# Tuning a helical minibinder against shikimate kinase

The starting design was a 91-residue minibinder that laid two helices across its target, with a third making a small contact. That target was bacterial shikimate kinase, an enzyme of the pathway to aromatic amino acids. Every structure and binding outcome here was computed, and none was measured.

Target sequence: MRDRNNNIILTGFMGSGKTTAGIRLSYRLRLPLLDTDKWIEKEEGRTISEIFALQGEETFRKMETSALRTLLELEGEQIISTGGGLPMREENRELLKKLGTVVFLRIKPETVYERLKGDNTRPLLKKADPMKEIRRLLELRNPVYQECADITVDVDGKDFEEIISEIIDRTGKNKETDHENTSH

Starting binder: MTPEARELKDQADELKELLKDALVNGDPSPEEEKEYEDAYLLADSISEKLNDGAIAAGGDEEAEDEVAAELAEIGDFPGLARRLIRRLRRR

In silico complex, binder last:
Amino acid sequence: MRDRNNNIILTGFMGSGKTTAGIRLSYRLRLPLLDTDKWIEKEEGRTISEIFALQGEETFRKMETSALRTLLELEGEQIISTGGGLPMREENRELLKKLGTVVFLRIKPETVYERLKGDNTRPLLKKADPMKEIRRLLELRNPVYQECADITVDVDGKDFEEIISEIIDRTGKNKETDHENTSH
Amino acid sequence: MTPEARELKDQADELKELLKDALVNGDPSPEEEKEYEDAYLLADSISEKLNDGAIAAGGDEEAEDEVAAELAEIGDFPGLARRLIRRLRRR
Repeated sequence: MRDRNNNIILTGFMGSGKTTAGIRLSYRLRLPLLDTDKWIEKEEGRTISEIFALQGEETFRKMETSALRTLLELEGEQIISTGGGLPMREENRELLKKLGTVVFLRIKPETVYERLKGDNTRPLLKKADPMKEIRRLLELRNPVYQECADITVDVDGKDFEEIISEIIDRTGKNKETDHENTSH
Repeated sequence: MTPEARELKDQADELKELLKDALVNGDPSPEEEKEYEDAYLLADSISEKLNDGAIAAGGDEEAEDEVAAELAEIGDFPGLARRLIRRLRRR
């Protein structure tokens, strides 16, 4: 029995670069990219905001778990980008570990703030002390991301070429020629 | 989500799918690769912020539409999306 599928799963807090890493890994490795949030929106015919308003956040979290169960049954190798809250549910962490190699993009609170400041639409930045809230959330979430992760990549101070190269090297997904048939 | 915000989100999401296909399954030039990636990231950011904005607005449609209008002005995104969608559909 296979111990786990061969997907690469990206996890991390908002601002960690999951979207950039996902698309770059996808075209660098020529693998499909699946975003769990977009998967859910497509399956439900609703935006996430509509799901929250009409059905509630708890229902959305159940939809996340259901999406992972469905993905576990799919054949093939994909890059899977997850919503930031998805790994917080223990059942989801067990499913992620079966789906493939879990990569945690770890980001410091200061880097989150720098990447998000000036975005007037972010409720987190409208709080009286956004840095305090960012630190609080990261302190709560980082141990969970870390425990779930097969690989932790620190993103602070790195460009995305460095980040992608580190992921490719550590997951063993380097592009190879047919090395057992090296000539022809 | 208001009709205005939903229309912008649908446009961004369509562009994302076309760009993803062009990047992963196409053979873009180096210049096209950078152009497509930049547009993908912008479209993704807009789509995410529309969801976050609608949740934060809590039913306040005027606040939601103000966010959509601000996002549409970033790089003239609707114009950029129309041009790229048209180009990518022809290939």

Helix 1 ran from the target's T47 and E50, past its K38, to its Y27 and R30. Helix 2 ran back from the target's R24 and Y27, over its T19, to its S49, F52 and the loop carrying D119 to P123. Each mutant was built on the working design, the best one so far. Residues belong to the binder unless marked as the target's.

## Along the two main helices

The first mutant combined D44E and A56L. D44 had hydrogen bonded to target T19, close to the like charge of target D35, and A56 had rested on target P123. Relative to the working design, the pair seemed to strongly disfavor complex formation. E44 lost the hydrogen bond but kept the acidic neighbor, while L56 only grazed target K126. One or both sites may lack room for a larger side chain.

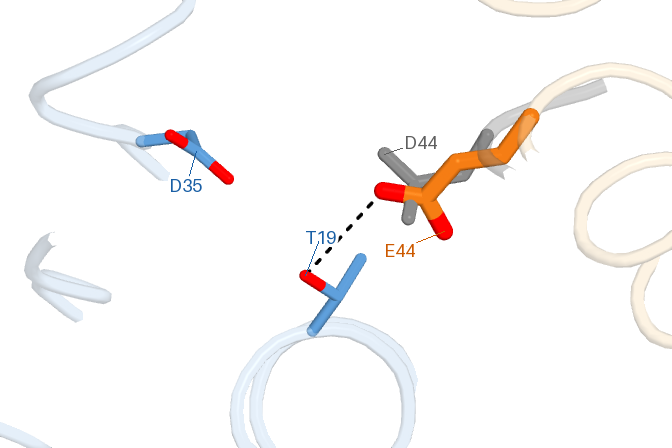
D44E beside target T19 and D35, with the old side chain in gray, the new one in orange and target residues in blue. In every panel, a dashed line is a polar contact in that particular model; the discussion ignores those that don't recur across predictions.

Next came K9R with D13E. K9 had formed a salt bridge with target E41 and touched target T47, while D13 had paired with target K38. In silico, affinity declined sharply. Both salt bridges survived, but R9 and R6 lost touch with target T47, and N51 lost its hydrogen bond to target E41. Preserving charge was apparently not enough to preserve the fit.

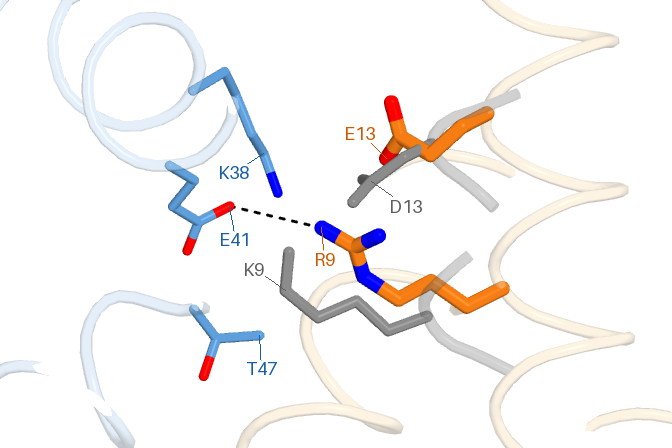
K9R and D13E with target K38, E41 and T47.

D13N and L23K changed the partner of target K38 and a leucine lying against target I23 and Y27. Predicted association deteriorated badly, and no reliable bound arrangement emerged. Neutralizing a salt bridge or putting charge on a hydrophobic patch could each be responsible.

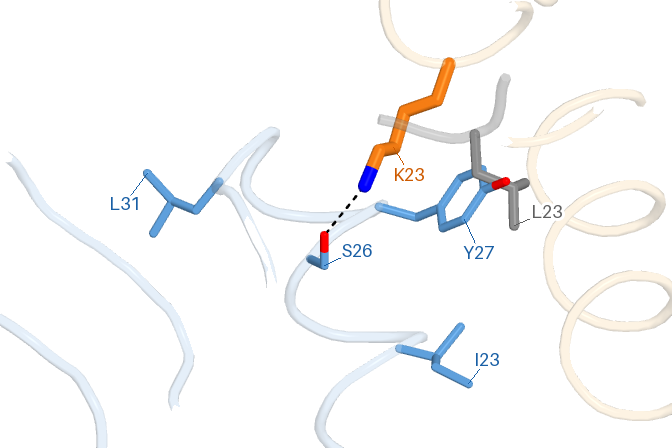
L23K with target I23, S26, Y27 and L31.

I55F replaced an isoleucine nestled against target S49 and F52. Against the working design, it was predicted to lose heavily on binding. The binder could not be placed with confidence, perhaps because the rigid ring was too bulky for this spot.

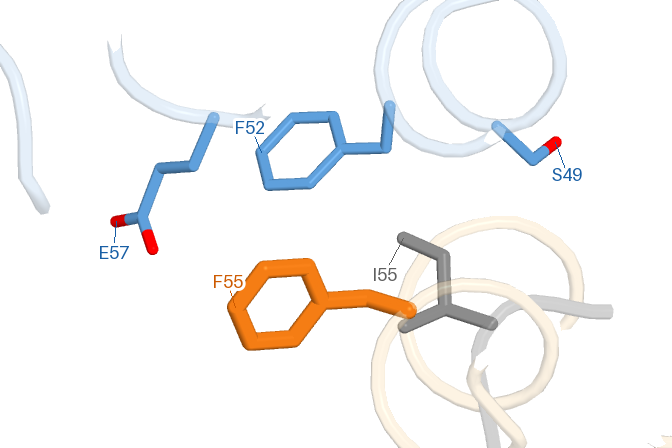
I55F with target S49, F52 and E57.

Y40L shrank an aromatic residue that had leaned on target I23. The mutation was expected to make binding much weaker. L40 still reached that isoleucine, but M1, K20 and V24 each lost a contact, suggesting that the large ring helped set how the whole binder sat.

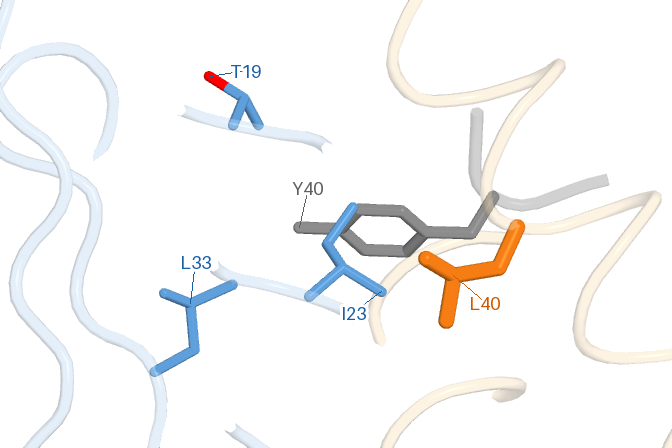
Y40L with target T19, I23 and L33.

## The salt bridges around the interface

K49M removed the charge from a lysine that had formed a salt bridge with target D119. It seemed to strongly disfavor complex formation, leaving no trustworthy model of the complex. A greasy side chain may be a poor match for this polar loop.

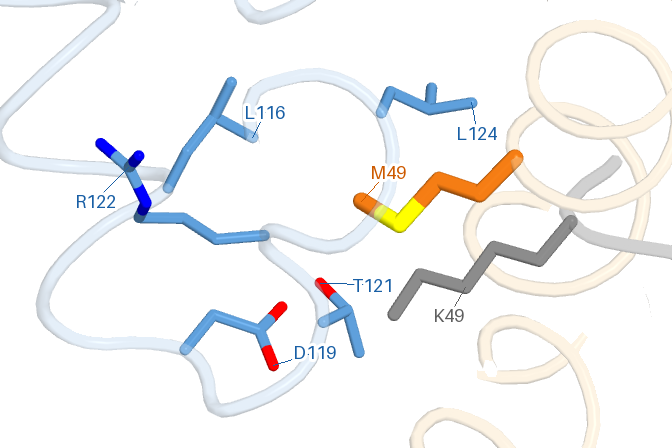
K49M with target L116, D119, T121, R122 and L124.

E37S shortened a glutamate that had made a salt bridge to target R24 and a hydrogen bond to target Y27. Computed affinity fell steeply, and the binder's placement became uncertain. Serine is uncharged and was probably too short to serve both partners.

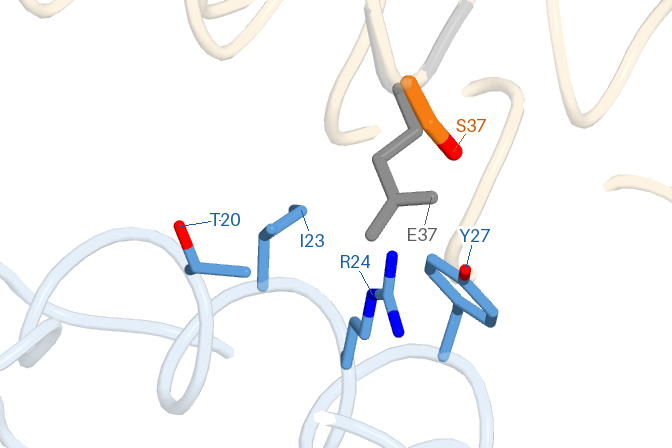
E37S, laid onto the earlier design's pose, with target T20, I23, R24 and Y27.

K9Y replaced the lysine that had paired with target E41 and touched target T47, but had also sat near the positive target K38. With it, predicted association improved, and this mutant became the working design. Y9 lay against target E41 and T47 and hydrogen bonded to the former, while Y40 gained a contact with target L33. Tyrosine plausibly relieved the repulsion while supplying both packing surface and a polar link.

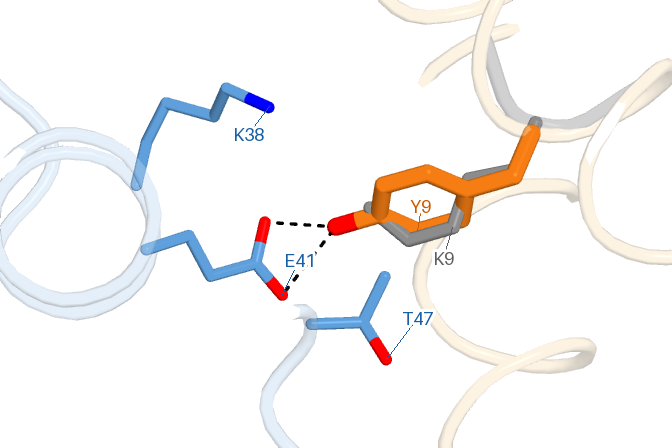
K9Y with target K38, E41 and T47.

K49Q put a neutral amide in place of the lysine paired with target D119. It was predicted to roughly tie on binding and was not kept. Q49 traded the salt bridge for hydrogen bonds to target T121 and to the backbone of target T121 and R122. Those bonds, which methionine cannot donate, probably made up for the lost charge.

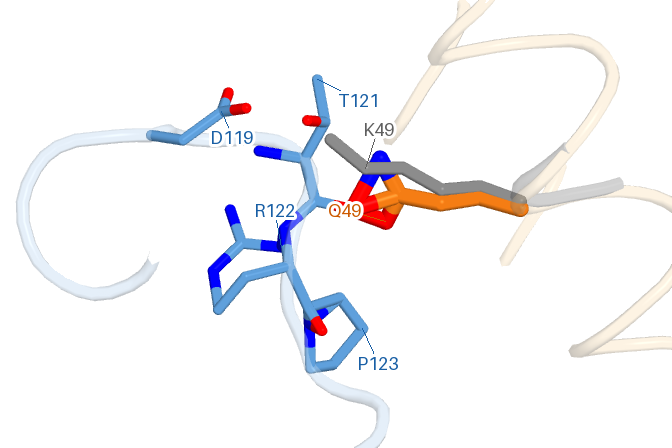
K49Q with target D119, T121, R122 and P123.

## The patches at target E41 and Y27, and helix 3

Y9F came with E33D. Y9 had hydrogen bonded to target E41, and E33 had rested on target Y27. Together they were expected to weaken binding. F9 kept the packing without the hydrogen bond, while D33 gained a hydrogen bond to target Y27. The missing hydroxyl is a plausible cause, though neither mutation was tried alone.

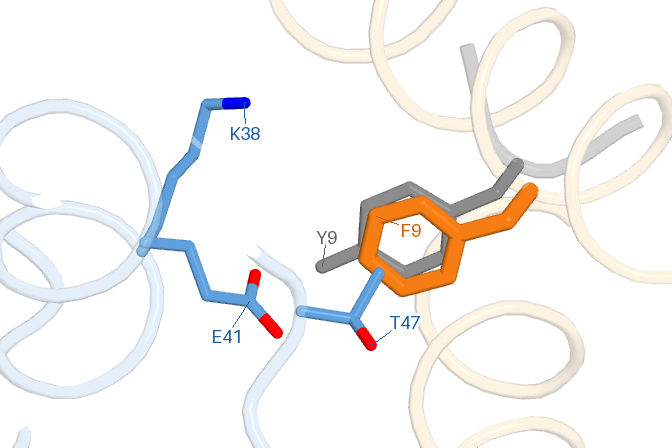
Y9F with target K38, E41 and T47.

L23F and E37K altered the leucine on target I23 and Y27 and the glutamate linking target R24 and Y27. The pair seemed to disfavor complex formation by a wide margin. F23 kept the leucine's partners, but K37 lost both links and set a positive charge beside the arginine, and V24 slipped off target R30. The charge reversal is the likelier culprit, given the result for E37S.

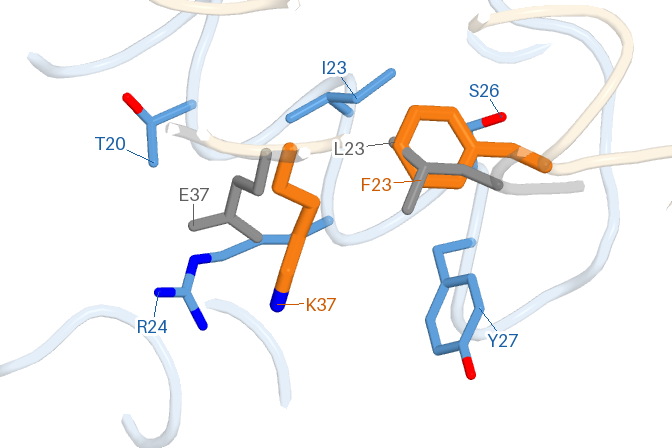
L23F and E37K with target T20, I23, R24, S26 and Y27.

L71R changed a helix 3 residue that had no lasting contact with the target. In silico, affinity declined. R71 found no steady partner either, yet contacts vanished elsewhere, including the salt bridge from K49 to target D119. The local contacts do not explain this, so the effect may have been indirect.

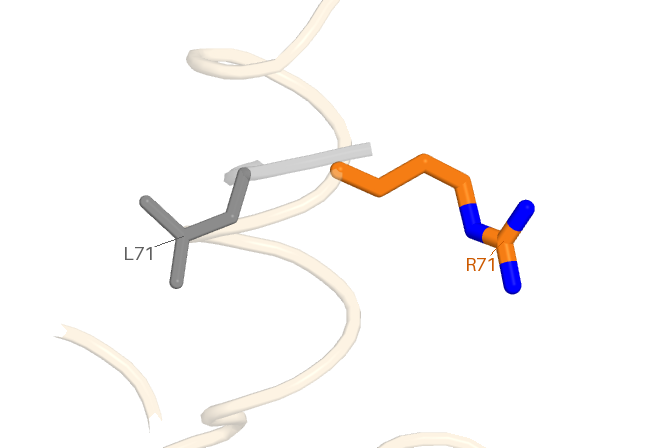
L71R, with the old binder laid onto the new pose and no target residue close enough to draw.

M1T and Y9W replaced two residues touching target T47, the tyrosine also bonding to target E41. Modelled association deteriorated greatly. T1 gained a hydrogen bond to target E50, whereas W9 kept the packing but made no hydrogen bond. Farther off, E37 lost its bond to target Y27. The bulkier ring may have shifted the binder, although M1T could share the blame.

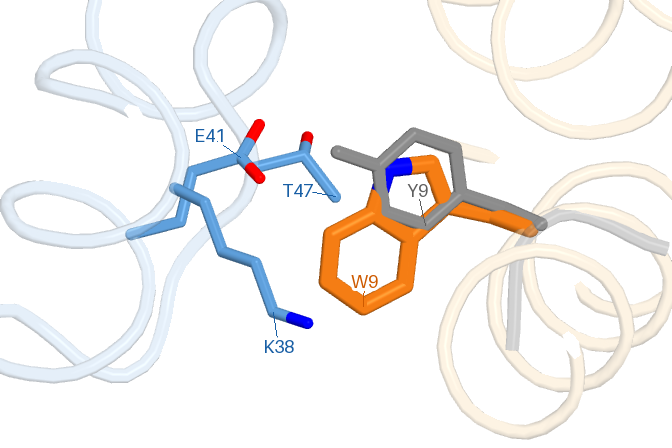
Y9W with target K38, E41 and T47.

## The end of helix 1 and the start of helix 2

K20G removed a side chain that had touched target L33 and hydrogen bonded to its backbone. The prediction was a near tie on binding, and the working design stayed. G20 only brushed target I23, so the lysine's contacts apparently contributed little overall.

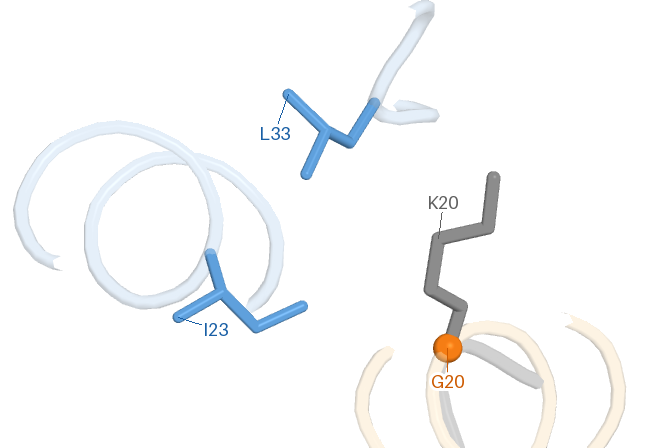
K20G with target I23 and L33.

E33Q and E37D changed two glutamates that had contacted target Y27, with E37 also lying along target R24 in a salt bridge. The pair was expected to make binding far weaker. Both new residues still reached the tyrosine, and D37 kept the salt bridge but no longer packed against the arginine. Glutamate's extra length may matter, though such small contact changes hardly explain so large a drop.

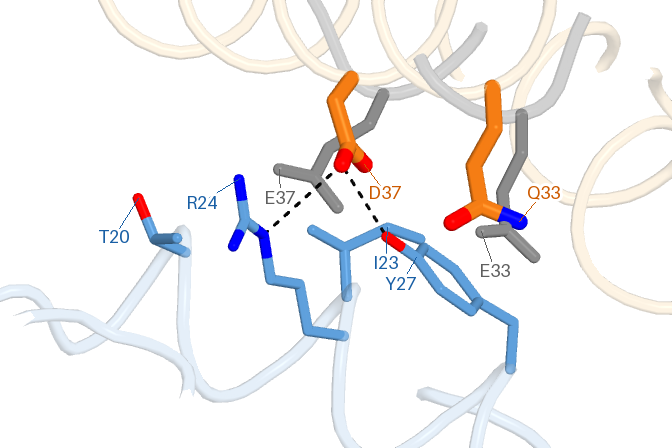
E37D and E33Q with target T20, I23, R24 and Y27.

N25D added a charge at a helix 1 position with no consistent target partner. It seemed to leave complex formation about the same and was not carried forward. D25 also made no stable contact, which probably explains the indifference.

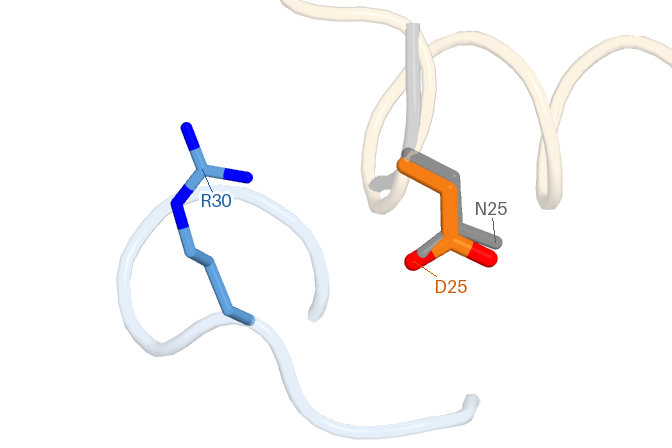
N25D with target R30.

## From target E41 to the R122 loop

Y9T removed the ring that had lain against target E41 and T47. Computed affinity declined relative to the working design. T9 merely skimmed target K38 and T47, and the hydrogen bond to target E41 was gone. A hydroxyl here seems to need a long enough side chain to deliver it.

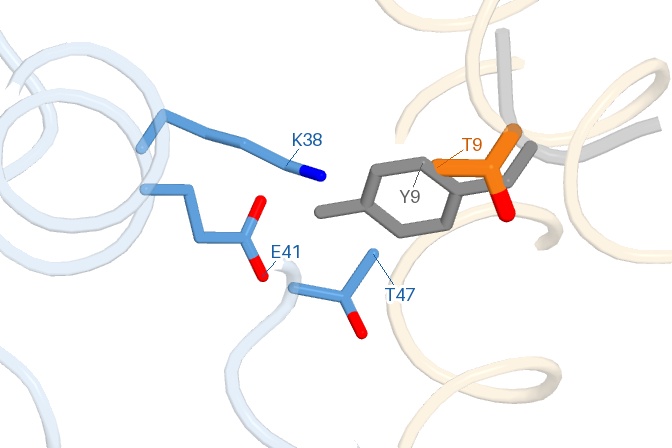
Y9T with target K38, E41 and T47.

K49Q and D52E changed the salt bridge partners of target D119 and R122, respectively. With both, predicted association improved, and they entered the working design. Q49 touched target D119 and R122 and hydrogen bonded to target T121, while E52 kept its salt bridge. V67 and E70 on helix 3 also settled against target T121. Since K49Q alone had tied, the longer acid probably made the difference, either by itself or in concert with the glutamine.

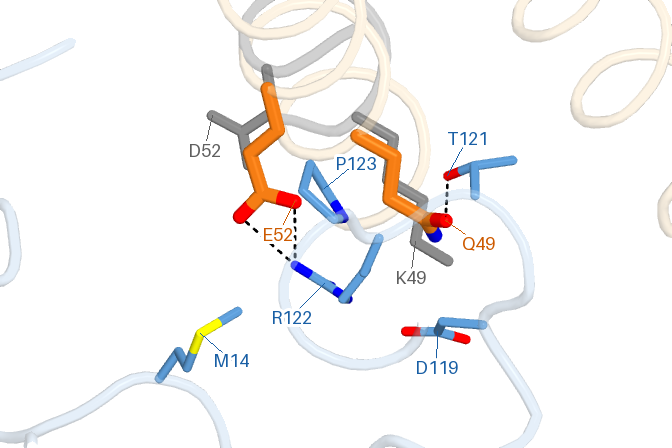
K49Q and D52E with target M14, D119, T121, R122 and P123.

## The whole interface

The best design carried K9Y, K49Q and D52E. It was predicted to bind far better than the start, with a confidently modelled interface.

Final binder: MTPEARELYDQADELKELLKDALVNGDPSPEEEKEYEDAYLLADSISEQLNEGAIAAGGDEEAEDEVAAELAEIGDFPGLARRLIRRLRRR

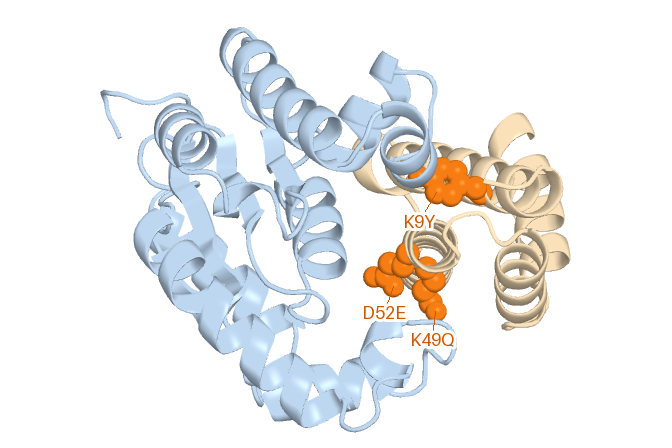
The final complex, with the target in pale blue, the binder in pale orange and the side chains that differ from the start as orange spheres.

The predictions favor tyrosine at binder position 9, where it can both pack against and hydrogen bond to target E41. Facing the target's D119 to R122 loop, they favor a hydrogen bond donor at 49, ideally glutamine accompanied by glutamate at 52. They also favor glutamate at 37 for target R24, tyrosine at 40 over target I23, and isoleucine at 55 against target S49 and F52. D13, L23, D44 and A56 look worth keeping, though they were only changed in pairs, while positions 20 and 25 each tolerated the one mutation tried.

The same predictions argue against a short or positive residue at 37, methionine at 49, leucine at 40, phenylalanine at 55, threonine at 9 and arginine at 71. Even swaps that preserve charge deserve care, because this surface appears to be sensitive to a side chain's reach as well as its chemistry.